# Varying a nanobody against the chaperone NapD

The target is the chaperone NapD from Hyphomicrobiales.

Target sequence: MDDVRHISSAVVIAFPHRCAEVAARLEALPDTEVHYVQDGKIVIVLEGASTGEVGSRLAAIGLMDGVLAANLVFEQIDIQDDPGAVP

Starting nanobody, numbered sequentially along the chain: EVQLVESGGGLVQAGGSLRLSCAASGFTFSNYLMGWYRQAPGKQRVVVASIINPKKTDYSNSVKGRFTISRDNAKNTVYLQMNSLKPEDTAVYYCAKDPVNIANFPWEDETYWGQGTQVTVSS

In silico complex, binder last:
Amino acid sequence: MDDVRHISSAVVIAFPHRCAEVAARLEALPDTEVHYVQDGKIVIVLEGASTGEVGSRLAAIGLMDGVLAANLVFEQIDIQDDPGAVP
Amino acid sequence: EVQLVESGGGLVQAGGSLRLSCAASGFTFSNYLMGWYRQAPGKQRVVVASIINPKKTDYSNSVKGRFTISRDNAKNTVYLQMNSLKPEDTAVYYCAKDPVNIANFPWEDETYWGQGTQVTVSS
Repeated sequence: MDDVRHISSAVVIAFPHRCAEVAARLEALPDTEVHYVQDGKIVIVLEGASTGEVGSRLAAIGLMDGVLAANLVFEQIDIQDDPGAVP
Repeated sequence: EVQLVESGGGLVQAGGSLRLSCAASGFTFSNYLMGWYRQAPGKQRVVVASIINPKKTDYSNSVKGRFTISRDNAKNTVYLQMNSLKPEDTAVYYCAKDPVNIANFPWEDETYWGQGTQVTVSS
């Protein structure tokens, strides 16, 4: 694991009738946890080494079939050796 | 208040076409996922098609290739073009405003429905 950990909450918005399918695909992604699934809203937690990595994964999630949007809700930077990378 | 008013239903022969319209008011139309659902007698209401924008639409397998959902954000209107109609398409069709909102975090937990329009396809 890298010394700087970005932990982000995001809401993935999916077509409601494909929500379970999309949630299953999200659960299969590395460093991605699904925490809530209801009515086209899927709350996930992403962990990565940088804001850029997390952002790229959210952009890729937004392009998944059945996904309408993937929106960052909250980002927490768990800094062990590099404080202040994000204010 | 949210209002959804469906029109365009009726009786049609198998193989025919109908176009449903849904006039919407009382919310910021362009921000919401809109859909058409249908309910046959004694059955659950099920999704037929959904649209957020022309590039992001989805259809149930039973209507794919036959039905087309569209929206006109300037007129606050959602359409369902139904072609190659079959008797099994007979149902009350409901326009729906989904709680899914792409502009803001979803604050609403409920779907709003129109009163429905009857589509009857005779064999």

Every structure and change in binding described here is a computed prediction, not a measurement.

## 1. Phe105 to Asn

Assuming the binder acquires Phe105 to Asn in its CDR3 loop, the complex is predicted to be about as stable as before. Neither version can be placed reliably on NapD, so there are no contacts to compare. The starting design remains the baseline.

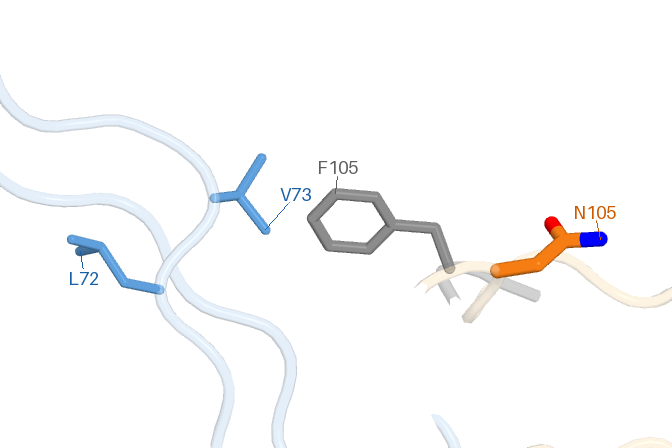
Phe105 to Asn, with the old side chain in gray, the new one in orange, and target residues Leu72 and Val73 in blue. Each close-up shows one of several predicted models, with close polar atoms joined by dashes; the text counts only contacts that most of the models share.

## 2. Asp109 to Ala

Asp109 to Ala, also in CDR3, is likely a wash. Removing this negative charge leaves the binder's placement just as uncertain, and the mutation is dropped.

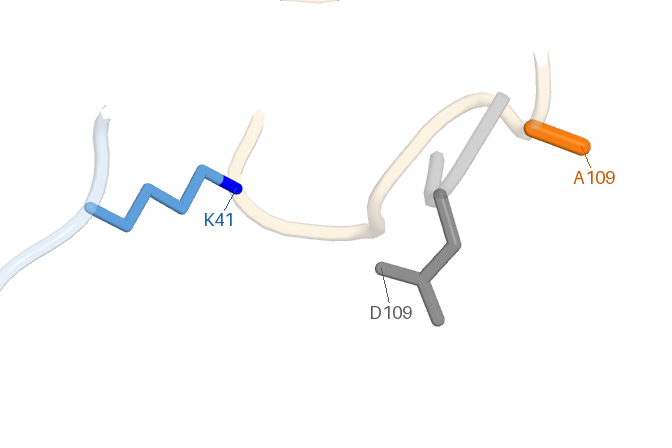
Asp109 to Ala, shown with target Lys41.

## 3. Leu33 to Gln

With Leu33 to Gln in CDR1, the binder is predicted to hold more loosely than the baseline. A polar amide replaces a hydrophobic side chain, but without a trustworthy structure the cause stays open. Leu33 stays.

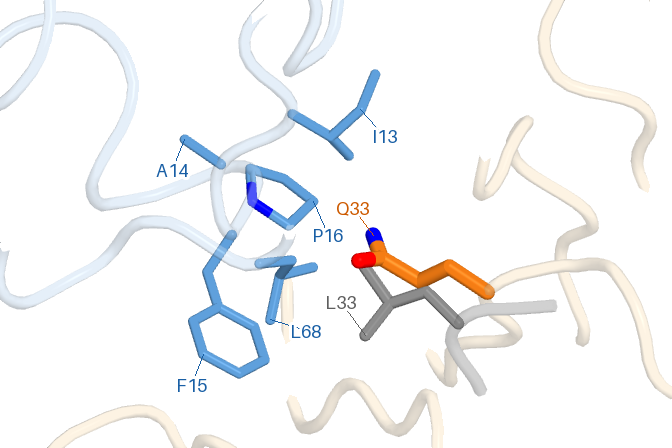
Leu33 to Gln, shown with target Ile13, Phe15, Pro16 and Leu68.

## 4. Phe105 to Tyr

If the binder takes on Phe105 to Tyr, the modelled complex is about as stable as before. The tyrosine rests against Val11 on a target strand, whereas the phenylalanine has no dependable placement. That contact brings no clear advantage, so the baseline is unchanged.

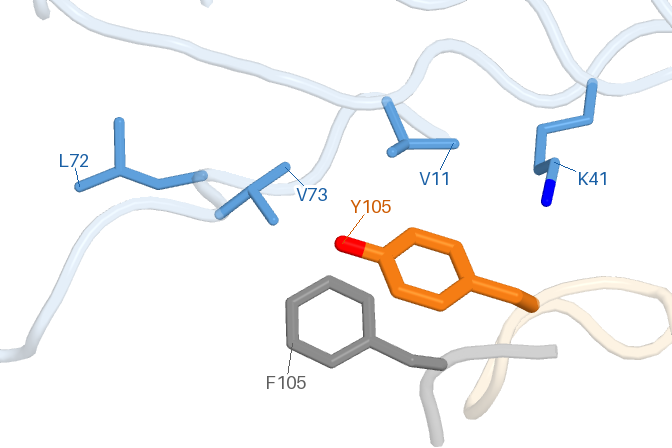
Phe105 to Tyr, shown with target Val11, Lys41, Leu72 and Val73.

## 5. Asp98 to Glu

Asp98 to Glu, at the start of CDR3, is a predicted improvement. The side chain keeps its charge and grows by one carbon, and the binder now has a defined position on NapD. Glu98 itself only grazes Pro16 in a target loop, so direct contact does little to explain the gain. This variant becomes the baseline.

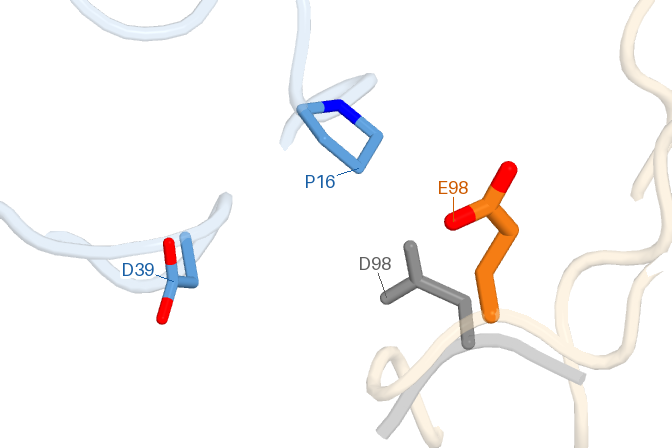
Asp98 to Glu, shown with target Pro16 and Asp39.

## 6. Leu33 to Ser, Ile102 to Thr and Phe105 to Asp

With Leu33 to Ser, Ile102 to Thr and Phe105 to Asp together, predicted binding is on par with the baseline. Leu33 sits against target Phe15, Pro16 and Leu68, while serine only brushes Phe15 and Leu68. In CDR3, Ile102 leans on target Ala69 and makes a backbone hydrogen bond to Asn71, while threonine just skims Leu68 and Ala69. Asp105 loses the ring's contact with target Val11 and finds no lasting partner.

Meanwhile, binder Glu98 settles against target Pro16, and binder Val100 against target Gly40, which may offset the losses. None of the three mutations is kept.

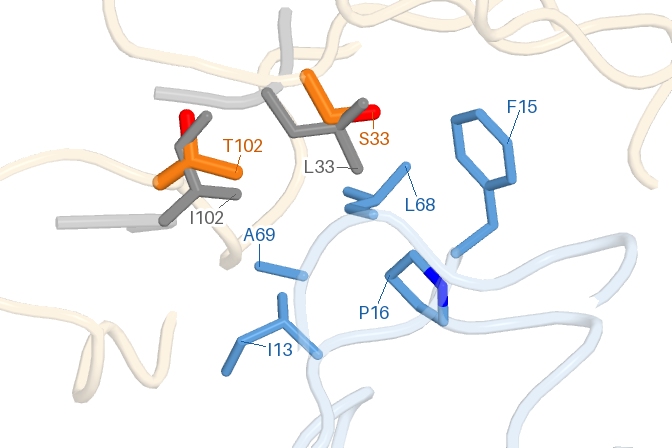
Leu33 to Ser and Ile102 to Thr, shown with target Ile13, Phe15, Pro16, Leu68 and Ala69.

## 7. Ile52 to Leu

Given Ile52 to Leu in CDR2, the complex is expected to be more stable. Both side chains lie against Leu68 on a target strand. Leucine is the same size but branches farther from the backbone, which may make for a more comfortable fit. Leu52 joins Glu98 in the baseline.

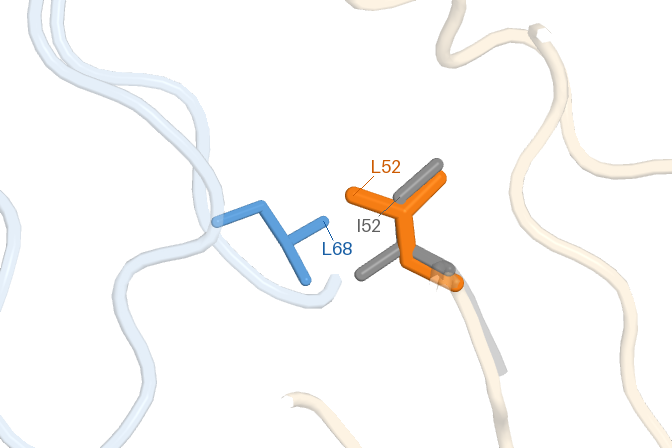
Ile52 to Leu, shown with target Leu68.

## 8. Thr57 to Phe

Thr57 to Phe in CDR2 likely makes little difference. Despite its size, the ring only glances off target Phe15, as threonine does. Elsewhere, binder Glu98 gains packing with target Pro16, while binder Phe105 loses it with target Ile13. The baseline keeps Thr57.

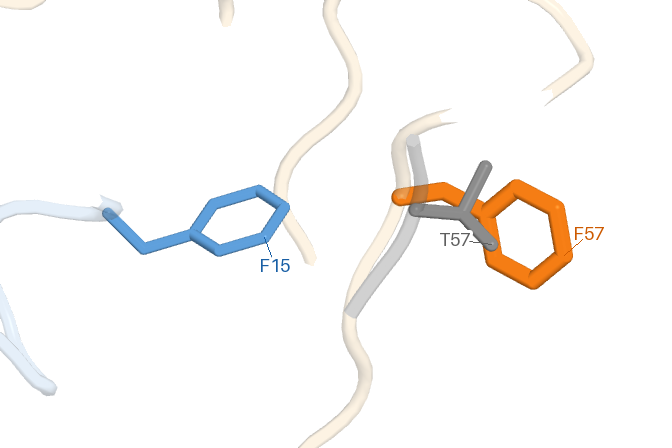
Thr57 to Phe, shown with target Phe15.

## 9. Leu52 to Ser

Leu52 to Ser gives a binder predicted to be looser than the baseline. The small, polar serine hardly reaches target Leu68, suggesting that this position needs more hydrophobic bulk. Binder Lys56 also loses its hydrogen bond to target Gly62 and meets Phe15, while binder Phe105 trades target Ile13 for Val73. Leu52 stays.

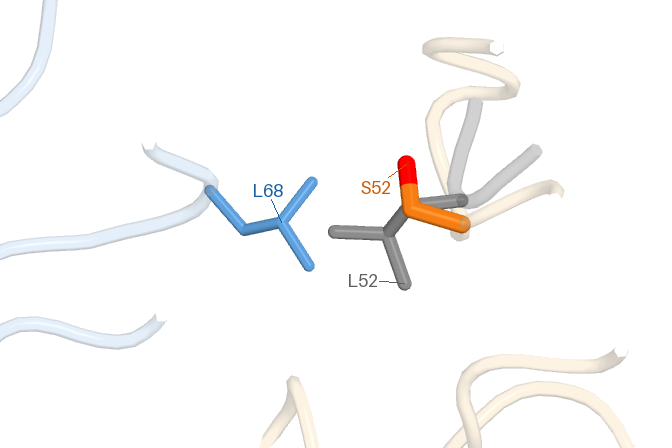
Leu52 to Ser, shown with target Leu68.

## 10. Lys56 to Val

Assuming the binder acquires Lys56 to Val in CDR2, the computed complex is less stable. Lysine hydrogen bonds to the target backbone at Gly62 and Val67 and lies along Val67 and Leu68. Valine is short, has no side-chain donor, and only grazes target Phe15 and Leu68. Those losses probably outweigh new packing between binder Glu98 and target Pro16, and Lys56 is retained.

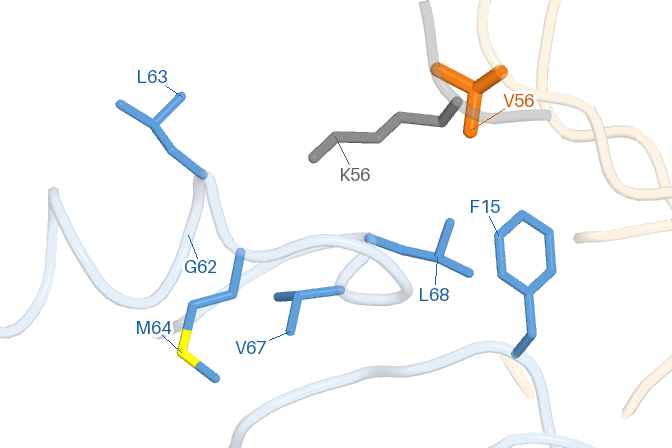
Lys56 to Val, shown with target Phe15, Gly62, Val67 and Leu68.

## 11. Pro106 to Glu

Pro106 to Glu in CDR3 is likely an improvement. A backbone hydrogen bond to target Lys41 disappears, and the glutamate has no consistent partner of its own. Its neighbours gain, however: binder Ile102 now meets target Ile13, and binder Phe105 reaches target Ala69 and Ala70, although binder Val100 leaves target Pro16.

Removing the rigid proline may let the loop settle more closely onto the target's strands. Glu106 enters the baseline.

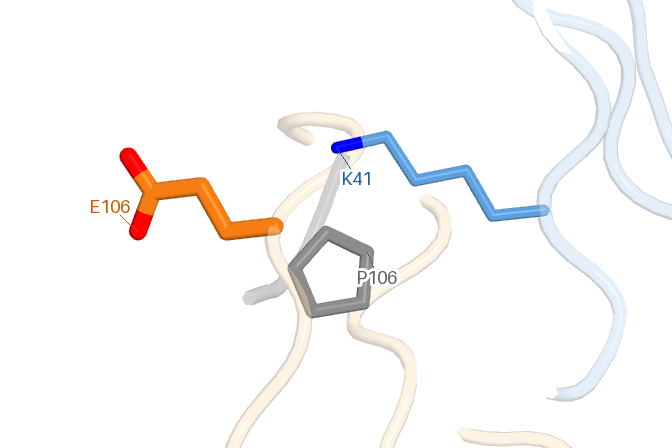
Pro106 to Glu, shown with target Lys41.

## 12. Phe105 to Leu

With Phe105 to Leu, binding is expected to be weaker than the baseline's. The ring spans target Val11, Ile13, Ala69, Ala70 and Asn71, whereas leucine covers only Ile13 and Asn71. Binder Trp107 also loses touch with target Val11.

A broad, flat side chain seems to suit this surface. The earlier replacements at 105 may have been tolerated because the ring was not yet so well seated. Phe105 stays.

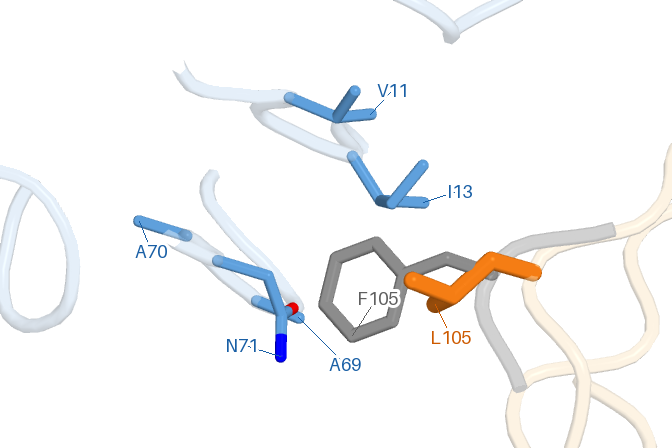
Phe105 to Leu, shown with target Val11, Ile13, Ala69, Ala70 and Asn71.

## 13. Leu33 to Met, Ser50 to Trp and Trp107 to Lys

If the binder takes on Leu33 to Met, Ser50 to Trp and Trp107 to Lys, the complex is predicted to be far less stable. Methionine keeps leucine's partners, and in CDR2 Trp50 extends serine's contact with target Phe15 to Pro16 and His17.

In CDR3, Trp107 covers target Val11, Ile13 and Lys41 and hydrogen bonds to the backbone of Asp39. Its replacement merely brushes Lys41, a like charge. Binder Val100 and Ile102 also lose target Ile13, and framework Val47 loses target His17. Removing Trp107 is a plausible cause, but this variant cannot separate the mutations. All three are discarded.

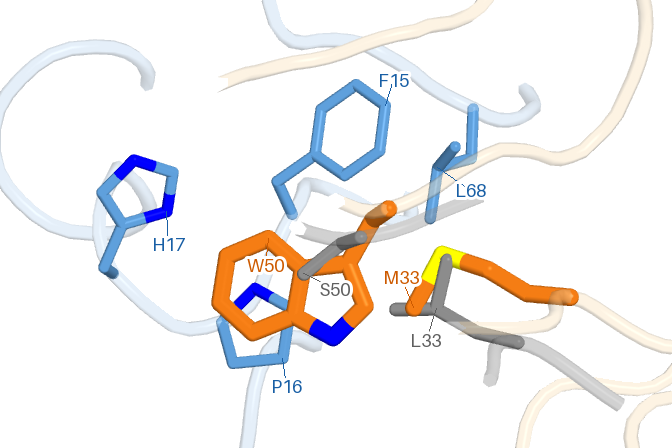
Leu33 to Met and Ser50 to Trp, shown with target Phe15, Pro16, His17 and Leu68.

## 14. Leu33 to Tyr, Thr57 to Trp and Phe105 to Trp

Combining Leu33 to Tyr, Thr57 to Trp and Phe105 to Trp is likely a major setback. In the baseline, Leu33 fits against target Phe15, Pro16 and Leu68, binder Thr57 skims target Phe15, and binder Phe105 lies across the strands. With three larger aromatics, the binder no longer has a reliable position. Crowding is possible, though no single mutation can be blamed. The baseline stands.

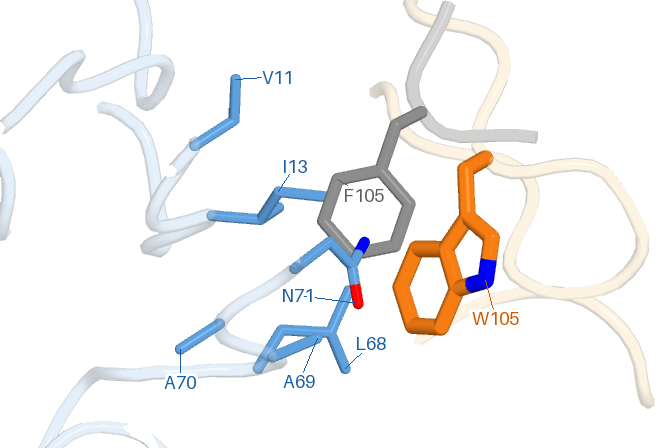
Phe105 to Trp, shown with target Val11, Ile13 and Leu68 through Asn71.

## 15. Leu33 to Ile, Ile102 to Leu and Phe105 to Pro

With Leu33 to Ile, Ile102 to Leu and Phe105 to Pro, the modelled binder is far looser than the baseline. Ile33 keeps target Phe15 and Leu68 but loses Pro16. Binder Leu102 keeps target Ile13 but loses Leu68. Proline gives up the ring's whole patch and scarcely reaches target Lys41.

The binder shifts, and its Trp107 loses target Val11, Ile13 and the hydrogen bond to Asp39. New contacts from binder residues 98 to 100 to target Pro16, Asp39 and Gly40 apparently cannot compensate. Proline may distort CDR3, but its effect is not isolated. Nothing is carried forward.

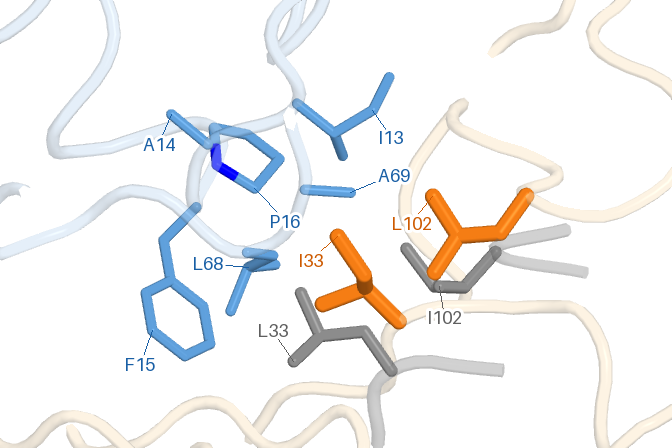
Leu33 to Ile and Ile102 to Leu, shown with target Ile13, Phe15, Pro16, Leu68 and Ala69.

## 16. Leu52 to Tyr, Thr57 to Phe and Glu98 to Val

Given Leu52 to Tyr, Thr57 to Phe and Glu98 to Val, the complex is expected to be more stable. Each keeps its predecessor's contact: Tyr52 rests on target Leu68, Phe57 grazes target Phe15, and Val98 grazes target Pro16. Binder Lys56 gains packing with target Val67, while binder Leu33 loses target Pro16 and binder Trp107 loses its hydrogen bond to target Asp39.

These contacts do not clearly explain the gain. Thr57 to Phe alone is neutral on an earlier baseline, which hints at the other two mutations or a joint effect. All three are kept.

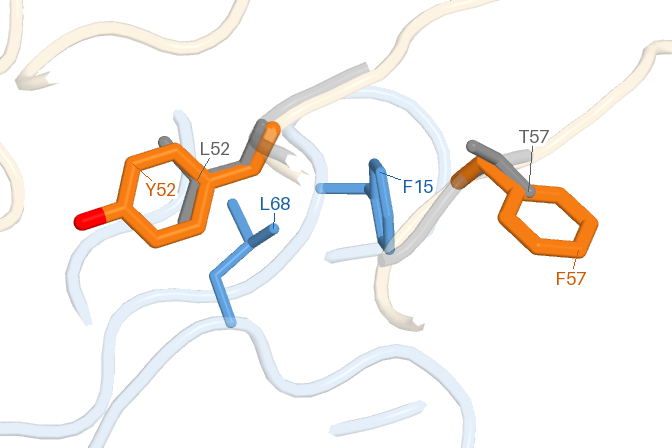
Leu52 to Tyr and Thr57 to Phe, shown with target Phe15 and Leu68.

## The resulting design

Variant 16 is the best overall, with a confidently modelled interface and far better predicted binding than the start. Its net mutations are Ile52 to Tyr, Thr57 to Phe, Asp98 to Val and Pro106 to Glu.

Final sequence: EVQLVESGGGLVQAGGSLRLSCAASGFTFSNYLMGWYRQAPGKQRVVVASIYNPKKFDYSNSVKGRFTISRDNAKNTVYLQMNSLKPEDTAVYYCAKVPVNIANFEWEDETYWGQGTQVTVSS

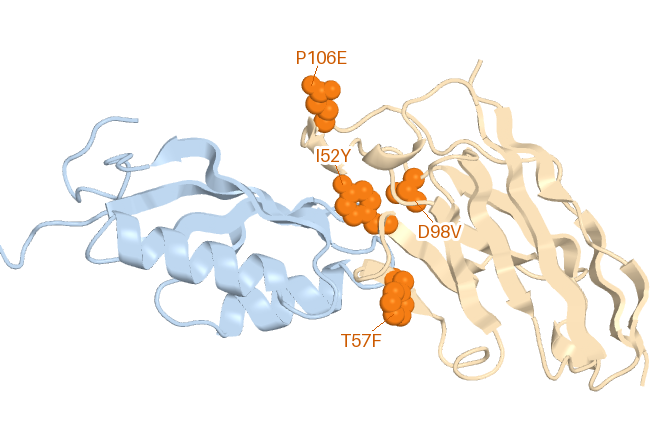
The whole final complex, with NapD in pale blue, the binder in pale orange, and side chains that differ from the start as orange spheres.

## What NapD wants from a binder

The predictions favor hydrophobic cover for the target's strands. Binder Phe105 and Trp107 lay aromatic rings over target Val11 and Ile13, with binder Val100 and Ile102 adding aliphatic contact at Ile13. Binder Leu33 bridges target Phe15 and Leu68, and leucine or tyrosine at binder position 52 also suits Leu68. At position 106, glutamate is favored over proline, possibly through loop shape.

CDR2 supplies the polar contacts. Position 56 appears to need a long hydrogen bond donor such as lysine to reach the target backbone at Gly62 and Val67. Binder Asp58, never varied here, makes a modelled hydrogen bond to target His17 and a salt bridge with Arg18.

The predictions disfavor glutamine at binder position 33, serine at 52, valine at 56 and, once the ring is seated, leucine at 105. The largest predicted losses come from combined mutations that change Leu33 and also replace a well-packed Phe105 or Trp107, so those residues are safest left in place.